The surface that this binder covers on LsrF, a bacterial 3-hydroxy-5-phosphonooxypentane-2,4-dione thiolase, is formed mainly by helices and the loops beside them. It offers a patch of nonpolar side chains, a stretch of backbone open to hydrogen bonding, and several charged groups.

The target sequence is: MVKTYYCEGFEKVVGGCPVPVVIAGGPKADTELEVFEFVYDGIQKGAIGVNLGRNVWQNDYPVAMIRALREIIHRNATPKQAQELYDCIRSEELKSVKAR

The starting design is a helical minibinder of 75 residues: SIEAIRAELIEAIADFLREIGMGPEEAQYFTGFPREEGASREDAEAMLKNLSRLDGPAAREIADVARRRLEELSQ

The two are predicted to dock like this:
């Protein structure tokens, strides 16, 4: 298994690799949607999963990120669907804080 | 060491995934904290800040690993 960063021509990186490929995340992206988009595209191009850190644990809502990413990886969610789930979980967490 | 901290991080994330009802096998998806030789103080501080908003023993374990990482970077 090899981890590599998402890049232009990622399908050629995966196609030329004799072992399964996972997507490395790198520095935190500016938006959650950017993360969902590159993960989705990388999975569509043949990656079997991810290896993310900063894009999950530096997010203000790591549980929302984890659950949304699982939908992309395992259930073929689109980036828009993943963003909607993230926003829903984030909204529920904010309601819980305000109710105090 | 960085390698020892990575192993502890994997275990803490597996515990966290169990607490939120996910399989621990996915812990490897979320161990990209930070590059092996490139871990930064800013990354650890951001992680620690965000983890302080979570409840539960597994989130505390992840925070403890992040805090030890931050202390290593200060040496």

All structures and changes in binding described here come from computation, not experiment. Each candidate is made from the best design so far, called the template, and is compared with it.

At the outset, the binder's first helix lays Ile13, Phe16, Leu17 and Ile20 across the target patch of Trp57, Val63 and Ile66. Its second helix presents Glu26, Tyr29 and Phe30, and the following loop runs along target Asn51 and Leu52. Its third helix makes largely polar contacts around target Gln58 and Asp60.

The first candidate changes Tyr29 to Lys, and predicted binding is far weaker. In the template, the tyrosine rests against target Gly49, Val50, Ile73 and His74, while its backbone hydrogen-bonds to that of target Leu52. With lysine, the binder cannot be placed reliably. A flexible, charged chain is plausibly a poor replacement for a broad ring on this mostly nonpolar surface.

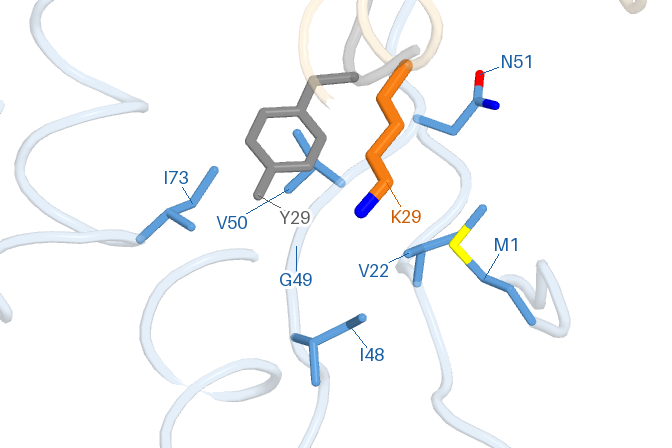
Tyr29 to Lys, with the old side chain in gray, the new one in orange, and target residues including Gly49, Val50 and Ile73 in blue. Dashes in these pictures mark polar contacts in a single prediction; the discussion ignores those that don't recur across predictions.

Combining Tyr29 to Met with Arg53 to Asn gives a candidate that ranks lower. Methionine keeps the backbone bond and the contacts with target Val50 and Ile73, but loses Gly49 and His74. In the binder's third helix, asparagine gives up the salt bridge and hydrogen bond that arginine makes with target Asp60. Either loss could contribute, and the two cannot be separated here.

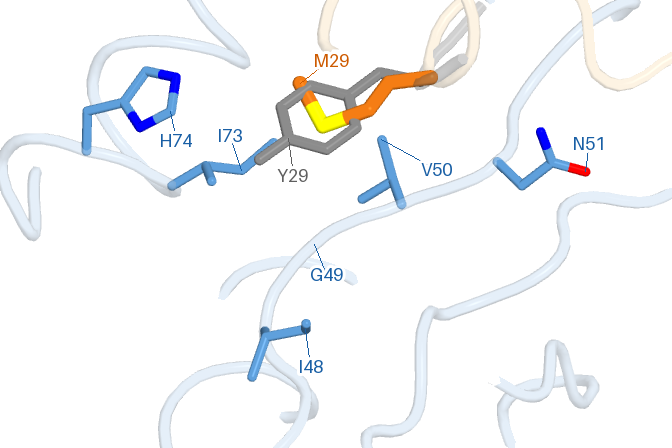
Tyr29 to Met beside target Gly49, Val50, Ile73 and His74.

With Tyr29 to Val alone, the design is less likely to bind, by the model. No dependable arrangement of the complex emerges. Valine is nonpolar but short and branched, which suggests that hydrophobicity cannot stand in for the reach of the ring.

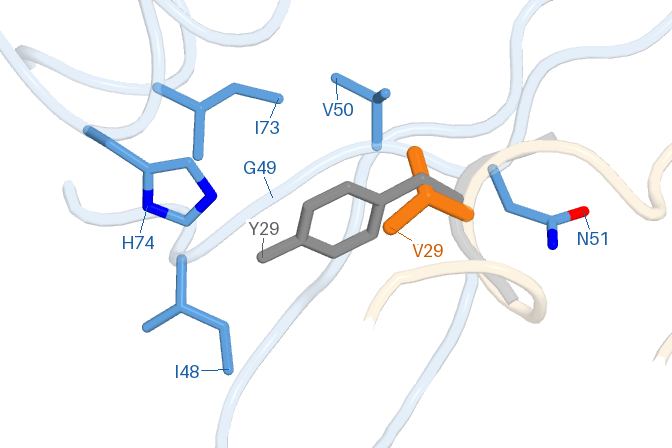
Tyr29 to Val, shown with target Val50, Asn51, Ile73 and His74.

At the neighbouring position, Phe30 to Leu weakens predicted binding. The phenylalanine lies against target Val56, Trp57 and Ile66, whereas the position of the leucine-bearing binder is uncertain. A smaller side chain without a flat face may fill this space less well. The starting design remains the template.

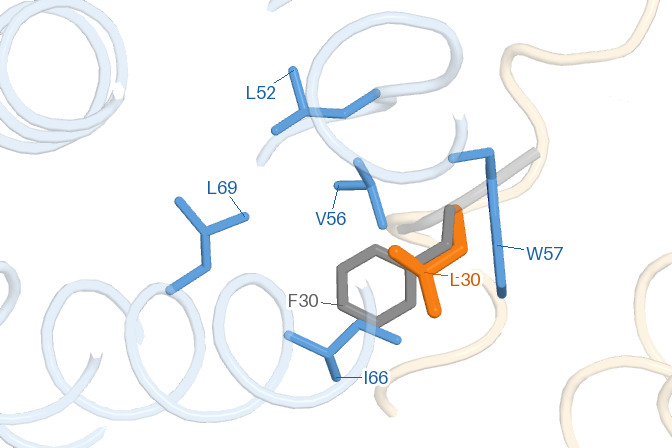
Phe30 to Leu among target Val56, Trp57, Ile66 and Leu69.

The next candidate pairs Ala39 to Leu, in a loop, with Leu51 to Gln, in the third helix, and it ranks higher. Position 39 has no lasting contact with the target in either form, and glutamine gives up the contact of Leu51 with target Trp57. The gains appear elsewhere: binder Phe30 reaches target Leu69, while binder Gly32 forms a backbone hydrogen bond with target Gly53 and binder Phe33 settles against the same residue. Some contacts lapse, including the packing of Phe30 against target Trp57. The pair may help indirectly by letting the loop after the second helix seat differently, though neither substitution can be credited alone. Both are carried into the new template.

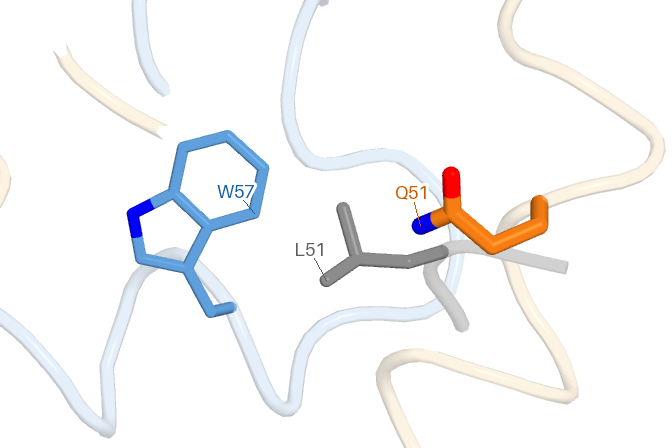
Leu51 to Gln next to target Trp57.

On this template, Ala4 to Glu together with Tyr29 to Leu gives weaker predicted binding. Position 4, in the first helix, does not engage the target before or after. Leu29 retains the backbone bond to target Leu52, but of the tyrosine's packing partners it keeps only Val50. Reduced coverage is the likelier cause, in keeping with the methionine candidate.

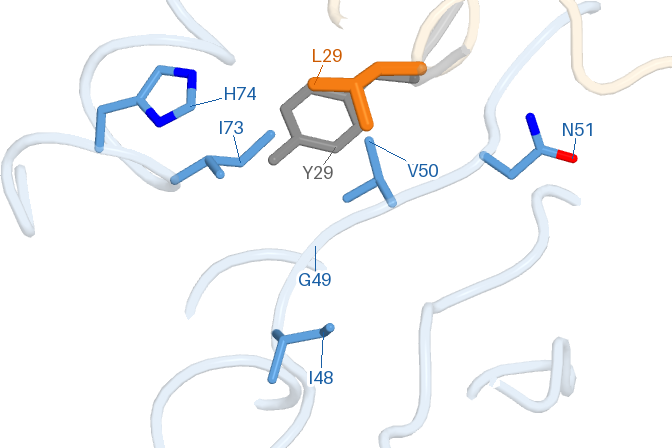
Tyr29 to Leu, with target Gly49, Val50, Ile73 and His74.

A candidate carrying Tyr29 to Arg and Lys49 to Arg ranks far lower. In the third helix, Arg49 preserves the lysine's salt bridge to target Asp60. Arg29, however, leaves the tyrosine's site for target Met1 and Val22 and loses the backbone bond to Leu52. Since the exchange at position 49 is conservative, suspicion falls mainly on removal of the ring.

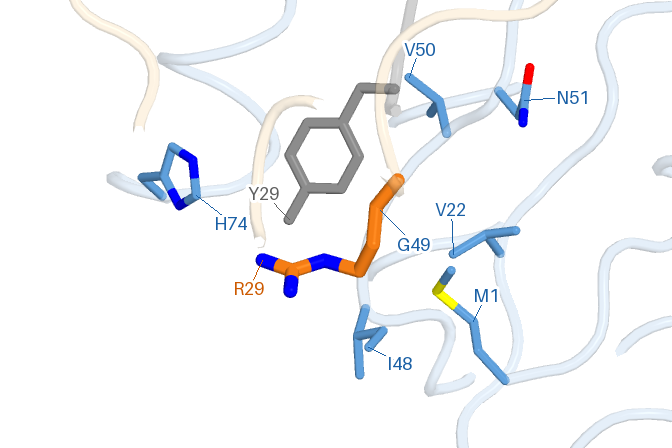
Tyr29 to Arg amid target Met1, Val22, Val50 and His74.

When Glu26 to Phe is joined by Arg53 to Ser, the model finds binding far less likely. In the template, Glu26 forms a salt bridge with target Arg70 and a hydrogen bond with His74, and binder Arg53 bonds to the backbone of target Asp60. The candidate has no trustworthy placement. Phenylalanine cannot supply a carboxylate's interactions and serine lacks arginine's reach, so polar anchors are probably lost on both the second and third helices.

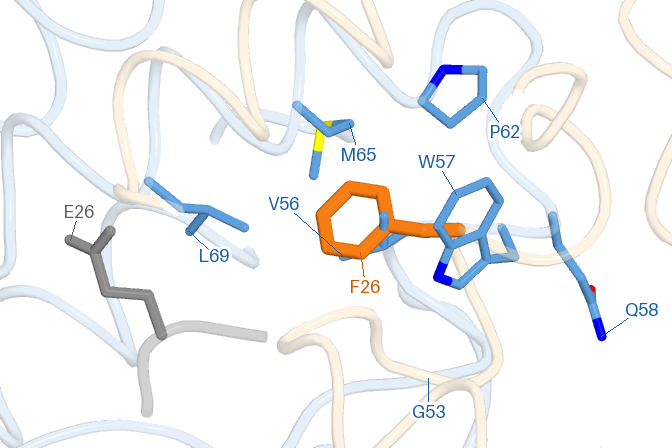
Glu26 to Phe, with the candidate laid onto the template's pose and target residues including Val56, Trp57 and Leu69 drawn.

Predicted binding is also far weaker for Phe30 to Val with Asp43 to Thr. Threonine, in the third helix, maintains the aspartate's hydrogen bond and packing with target Gln58. Valine still meets target Ile66 and Arg70, but no longer reaches Val56 or Leu69. New contacts of binder Leu17 and Met22 with target Ile66 evidently do not compensate. As with leucine at position 30, an underfilled site is a reasonable reading.

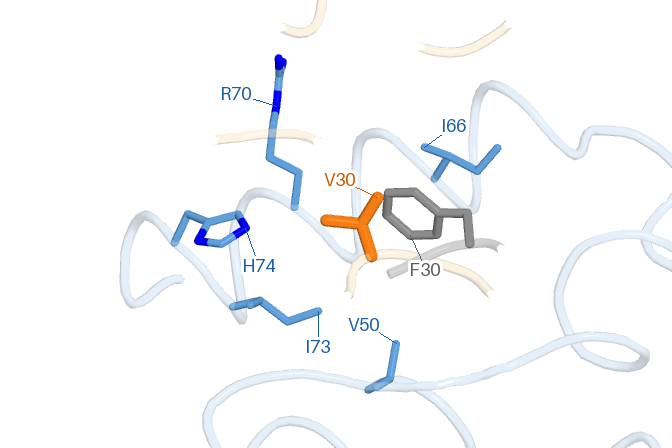
Phe30 to Val near target Val50, Ile66 and Arg70, with the old binder laid onto the new pose.

The single substitution Arg69 to Tyr, in the binder's fourth helix, strengthens predicted binding. Neither side chain holds a contact with the target, so direct interactions do not explain the result. Elsewhere, binder Leu17 and Ile20 gain packing against target Ile66. The second helix also sits differently: Tyr29 now lies against target Met1 and Val22, and Phe30 takes over the backbone bond to target Leu52. An effect on the binder's own fold is one possibility. This candidate becomes the template.

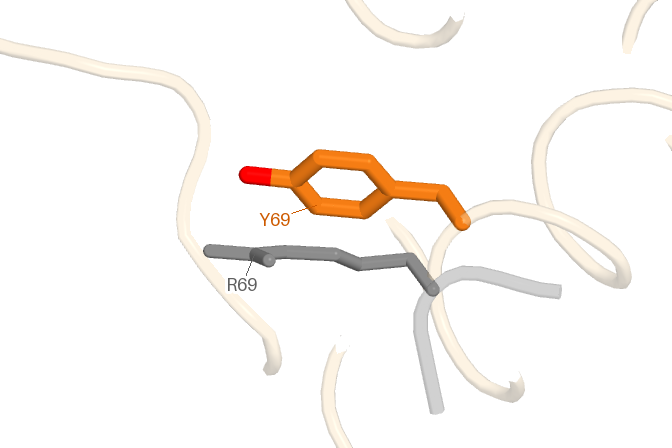
Arg69 to Tyr, with no target residue near enough to be drawn.

Glu26 to Ser, made alongside Phe33 to Trp, ranks far below the template. In the loop, tryptophan keeps the phenylalanine's contacts with target Gly53 and Trp57 and adds others with Asn51 and Leu52. Serine still hydrogen-bonds to target His74 but cannot form the salt bridge to Arg70. The lost charge pair may outweigh the added contacts, or the larger ring may itself disturb the fit.

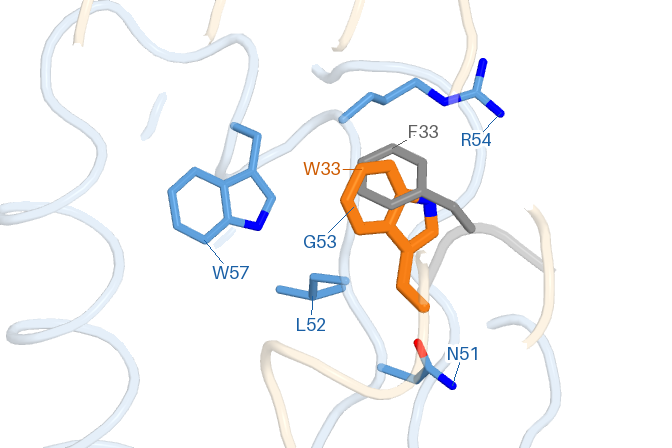
Phe33 to Trp beside target Asn51, Leu52, Gly53 and Trp57.

The pairing of Gly32 to Gln with Ala46 to Tyr leaves the design far less likely to bind, by the model. Tyrosine, in the third helix, adds target Trp57 to the alanine's contact with Gln58. Glutamine at position 32 loses the backbone bond to target Leu52 and only grazes Asn51. Glycine permits close approach and backbone angles that other residues resist, which may be what this loop needs, although crowding by the tyrosine is not excluded.

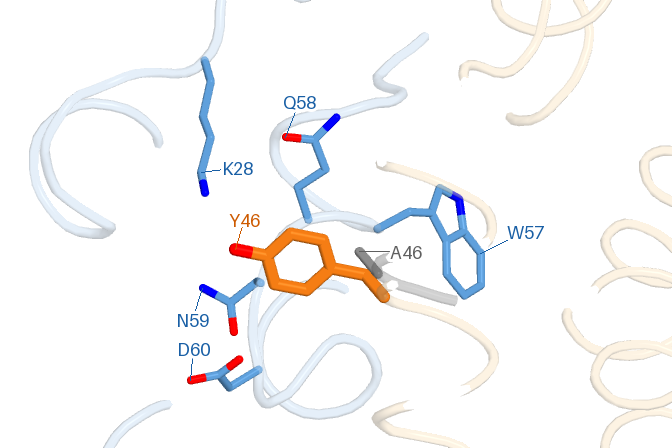
Ala46 to Tyr, shown with target Trp57, Gln58, Asn59 and Asp60.

Introducing aromatic rings through Thr31 to Tyr and Asp43 to Phe makes predicted binding far weaker. In the template, Thr31 hydrogen-bonds to target Trp57 and, through its backbone, to Asn51; tyrosine merely brushes Leu52 and Trp57. Phe43 finds a contact with target Trp57 but forfeits the hydrogen bond to Gln58. Both substitutions trade directional polar interactions for bulk, apparently a poor exchange.

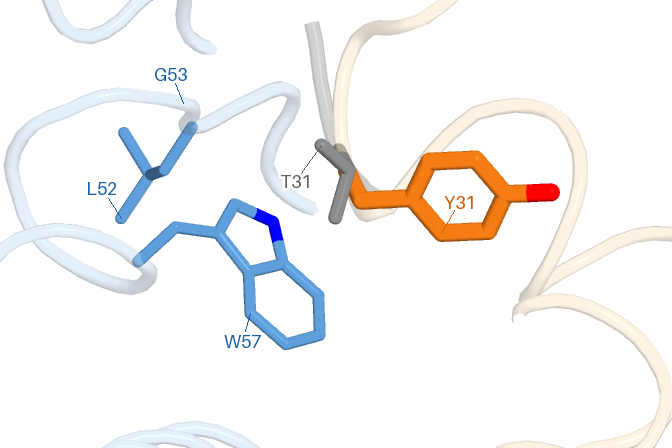
Thr31 to Tyr near target Leu52, Gly53 and Trp57.

Tyr29 to Lys returns, now with Lys49 to Asn, and the candidate ranks far lower. Lys29 reaches target Met1 and Val22, as the tyrosine does, but its neighbour Phe30 loses the backbone bond to target Leu52 and the contact with Leu69. Asn49 gives up the salt bridge to target Asp60. Both substitutions may matter, and the earlier result for lysine alone suggests that touching the same residues does not make it equivalent to a ring.

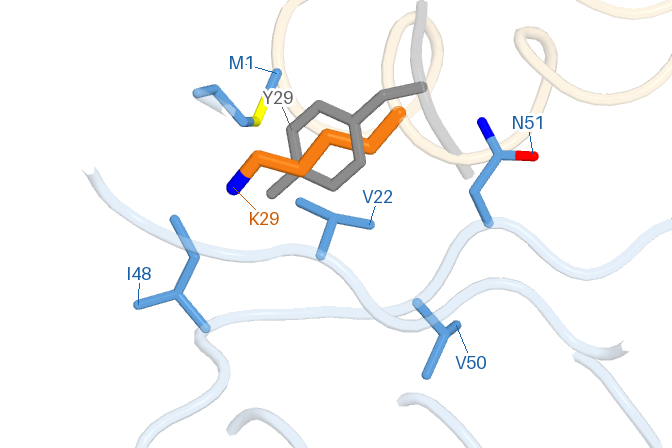
Tyr29 to Lys with target Met1, Val22, Val50 and Asn51.

For Met22 to His combined with Phe30 to Ser, the modelled likelihood of binding falls sharply. In the template, Met22, in the loop after the first helix, leans on target Arg70, and Phe30 fits among target Val50, Ile66, Leu69 and Arg70. The new complex is too uncertain for its contacts to be read. A small polar serine would presumably leave the nonpolar site unfilled, while the histidine's share is unknown.

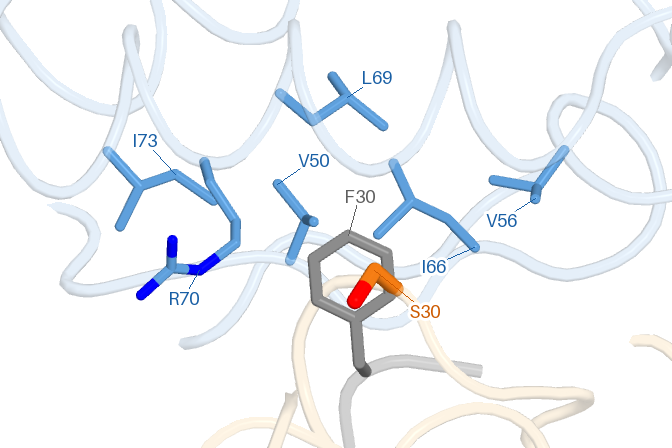
Phe30 to Ser among target Val50, Ile66, Leu69 and Arg70.

The adjacent substitutions Thr31 to Phe and Gly32 to Asn greatly weaken predicted binding. Phenylalanine retains none of the threonine's contacts, and asparagine skims target Asn51 in place of the glycine's backbone bond to Leu52. Binder Phe30 loses its own bond to that backbone as well. Larger residues again seem to keep this loop from lying closely along the target.

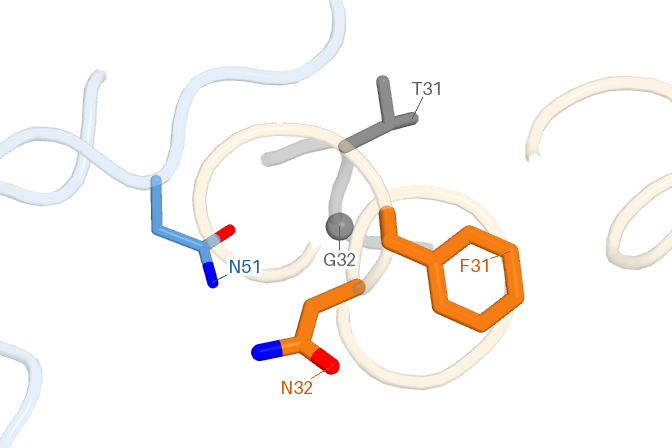
Thr31 to Phe and Gly32 to Asn beside target Asn51, with the old binder laid onto the new pose.

With Gln28 to Ala in the second helix and Gly56 to Ser in the loop after the third, the candidate ranks higher. Neither position has a persistent target contact in the template or the candidate. Binder Leu17 gains packing against target Trp57, and binder Phe30 loses its contact with target Arg70, but these shifts do not clearly explain the outcome. Alanine's preference for helices might steady the binder, though its effect is not isolated from the serine's. Both substitutions are kept.

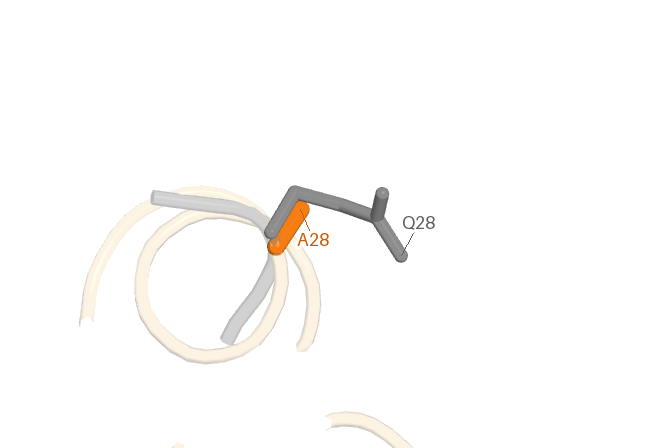
Gln28 to Ala, with no target residue close enough to appear.

This candidate is the best design overall and ranks far higher than the start. It carries Gln28 to Ala, Ala39 to Leu, Leu51 to Gln, Gly56 to Ser and Arg69 to Tyr, and its interface is predicted with confidence.

Its sequence is: SIEAIRAELIEAIADFLREIGMGPEEAAYFTGFPREEGLSREDAEAMLKNQSRLDSPAAREIADVARRYLEELSQ

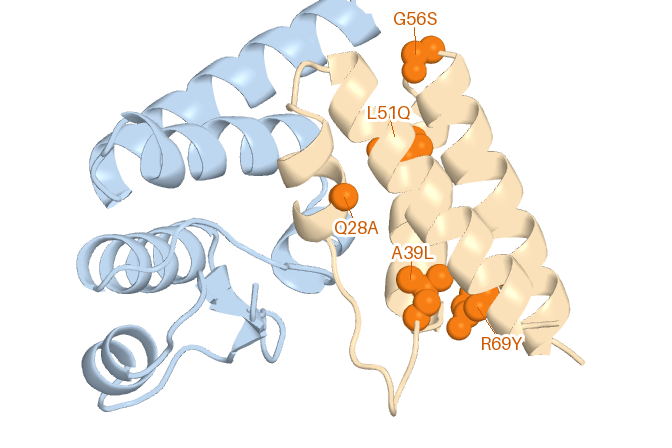
The whole final complex, with the target in pale blue, the binder in pale orange, and side chains that differ from the start as orange spheres.

Against this surface of LsrF, the predictions favor a binder with a nonpolar face, here Ile13, Phe16, Leu17, Ile20 and Met47, covering target Trp57, Val63 and Ile66, although these binder positions are not varied. They favor aromatic rings at binder positions 29 and 30, where every replacement tried ranks lower, whether aliphatic, polar or charged. In the following loop they favor a small hydrogen-bonding residue at 31 and glycine at 32, lying close along target Asn51 to Gly53.

Around this core, the favored binder residues are polar partners for the target: Glu26 for target Arg70 and His74, Asp43 for target Gln58, and Lys49 and Arg53 for target Asp60. The evidence for these, as for the loop, comes from paired substitutions and is less certain. All the predicted gains come from positions that end up without direct target contact, so the supporting framework appears to be the place with room for change. At the interface, the predictions argue against replacing either ring with a non-aromatic side chain, adding bulk to the loop, or removing the complementary charges.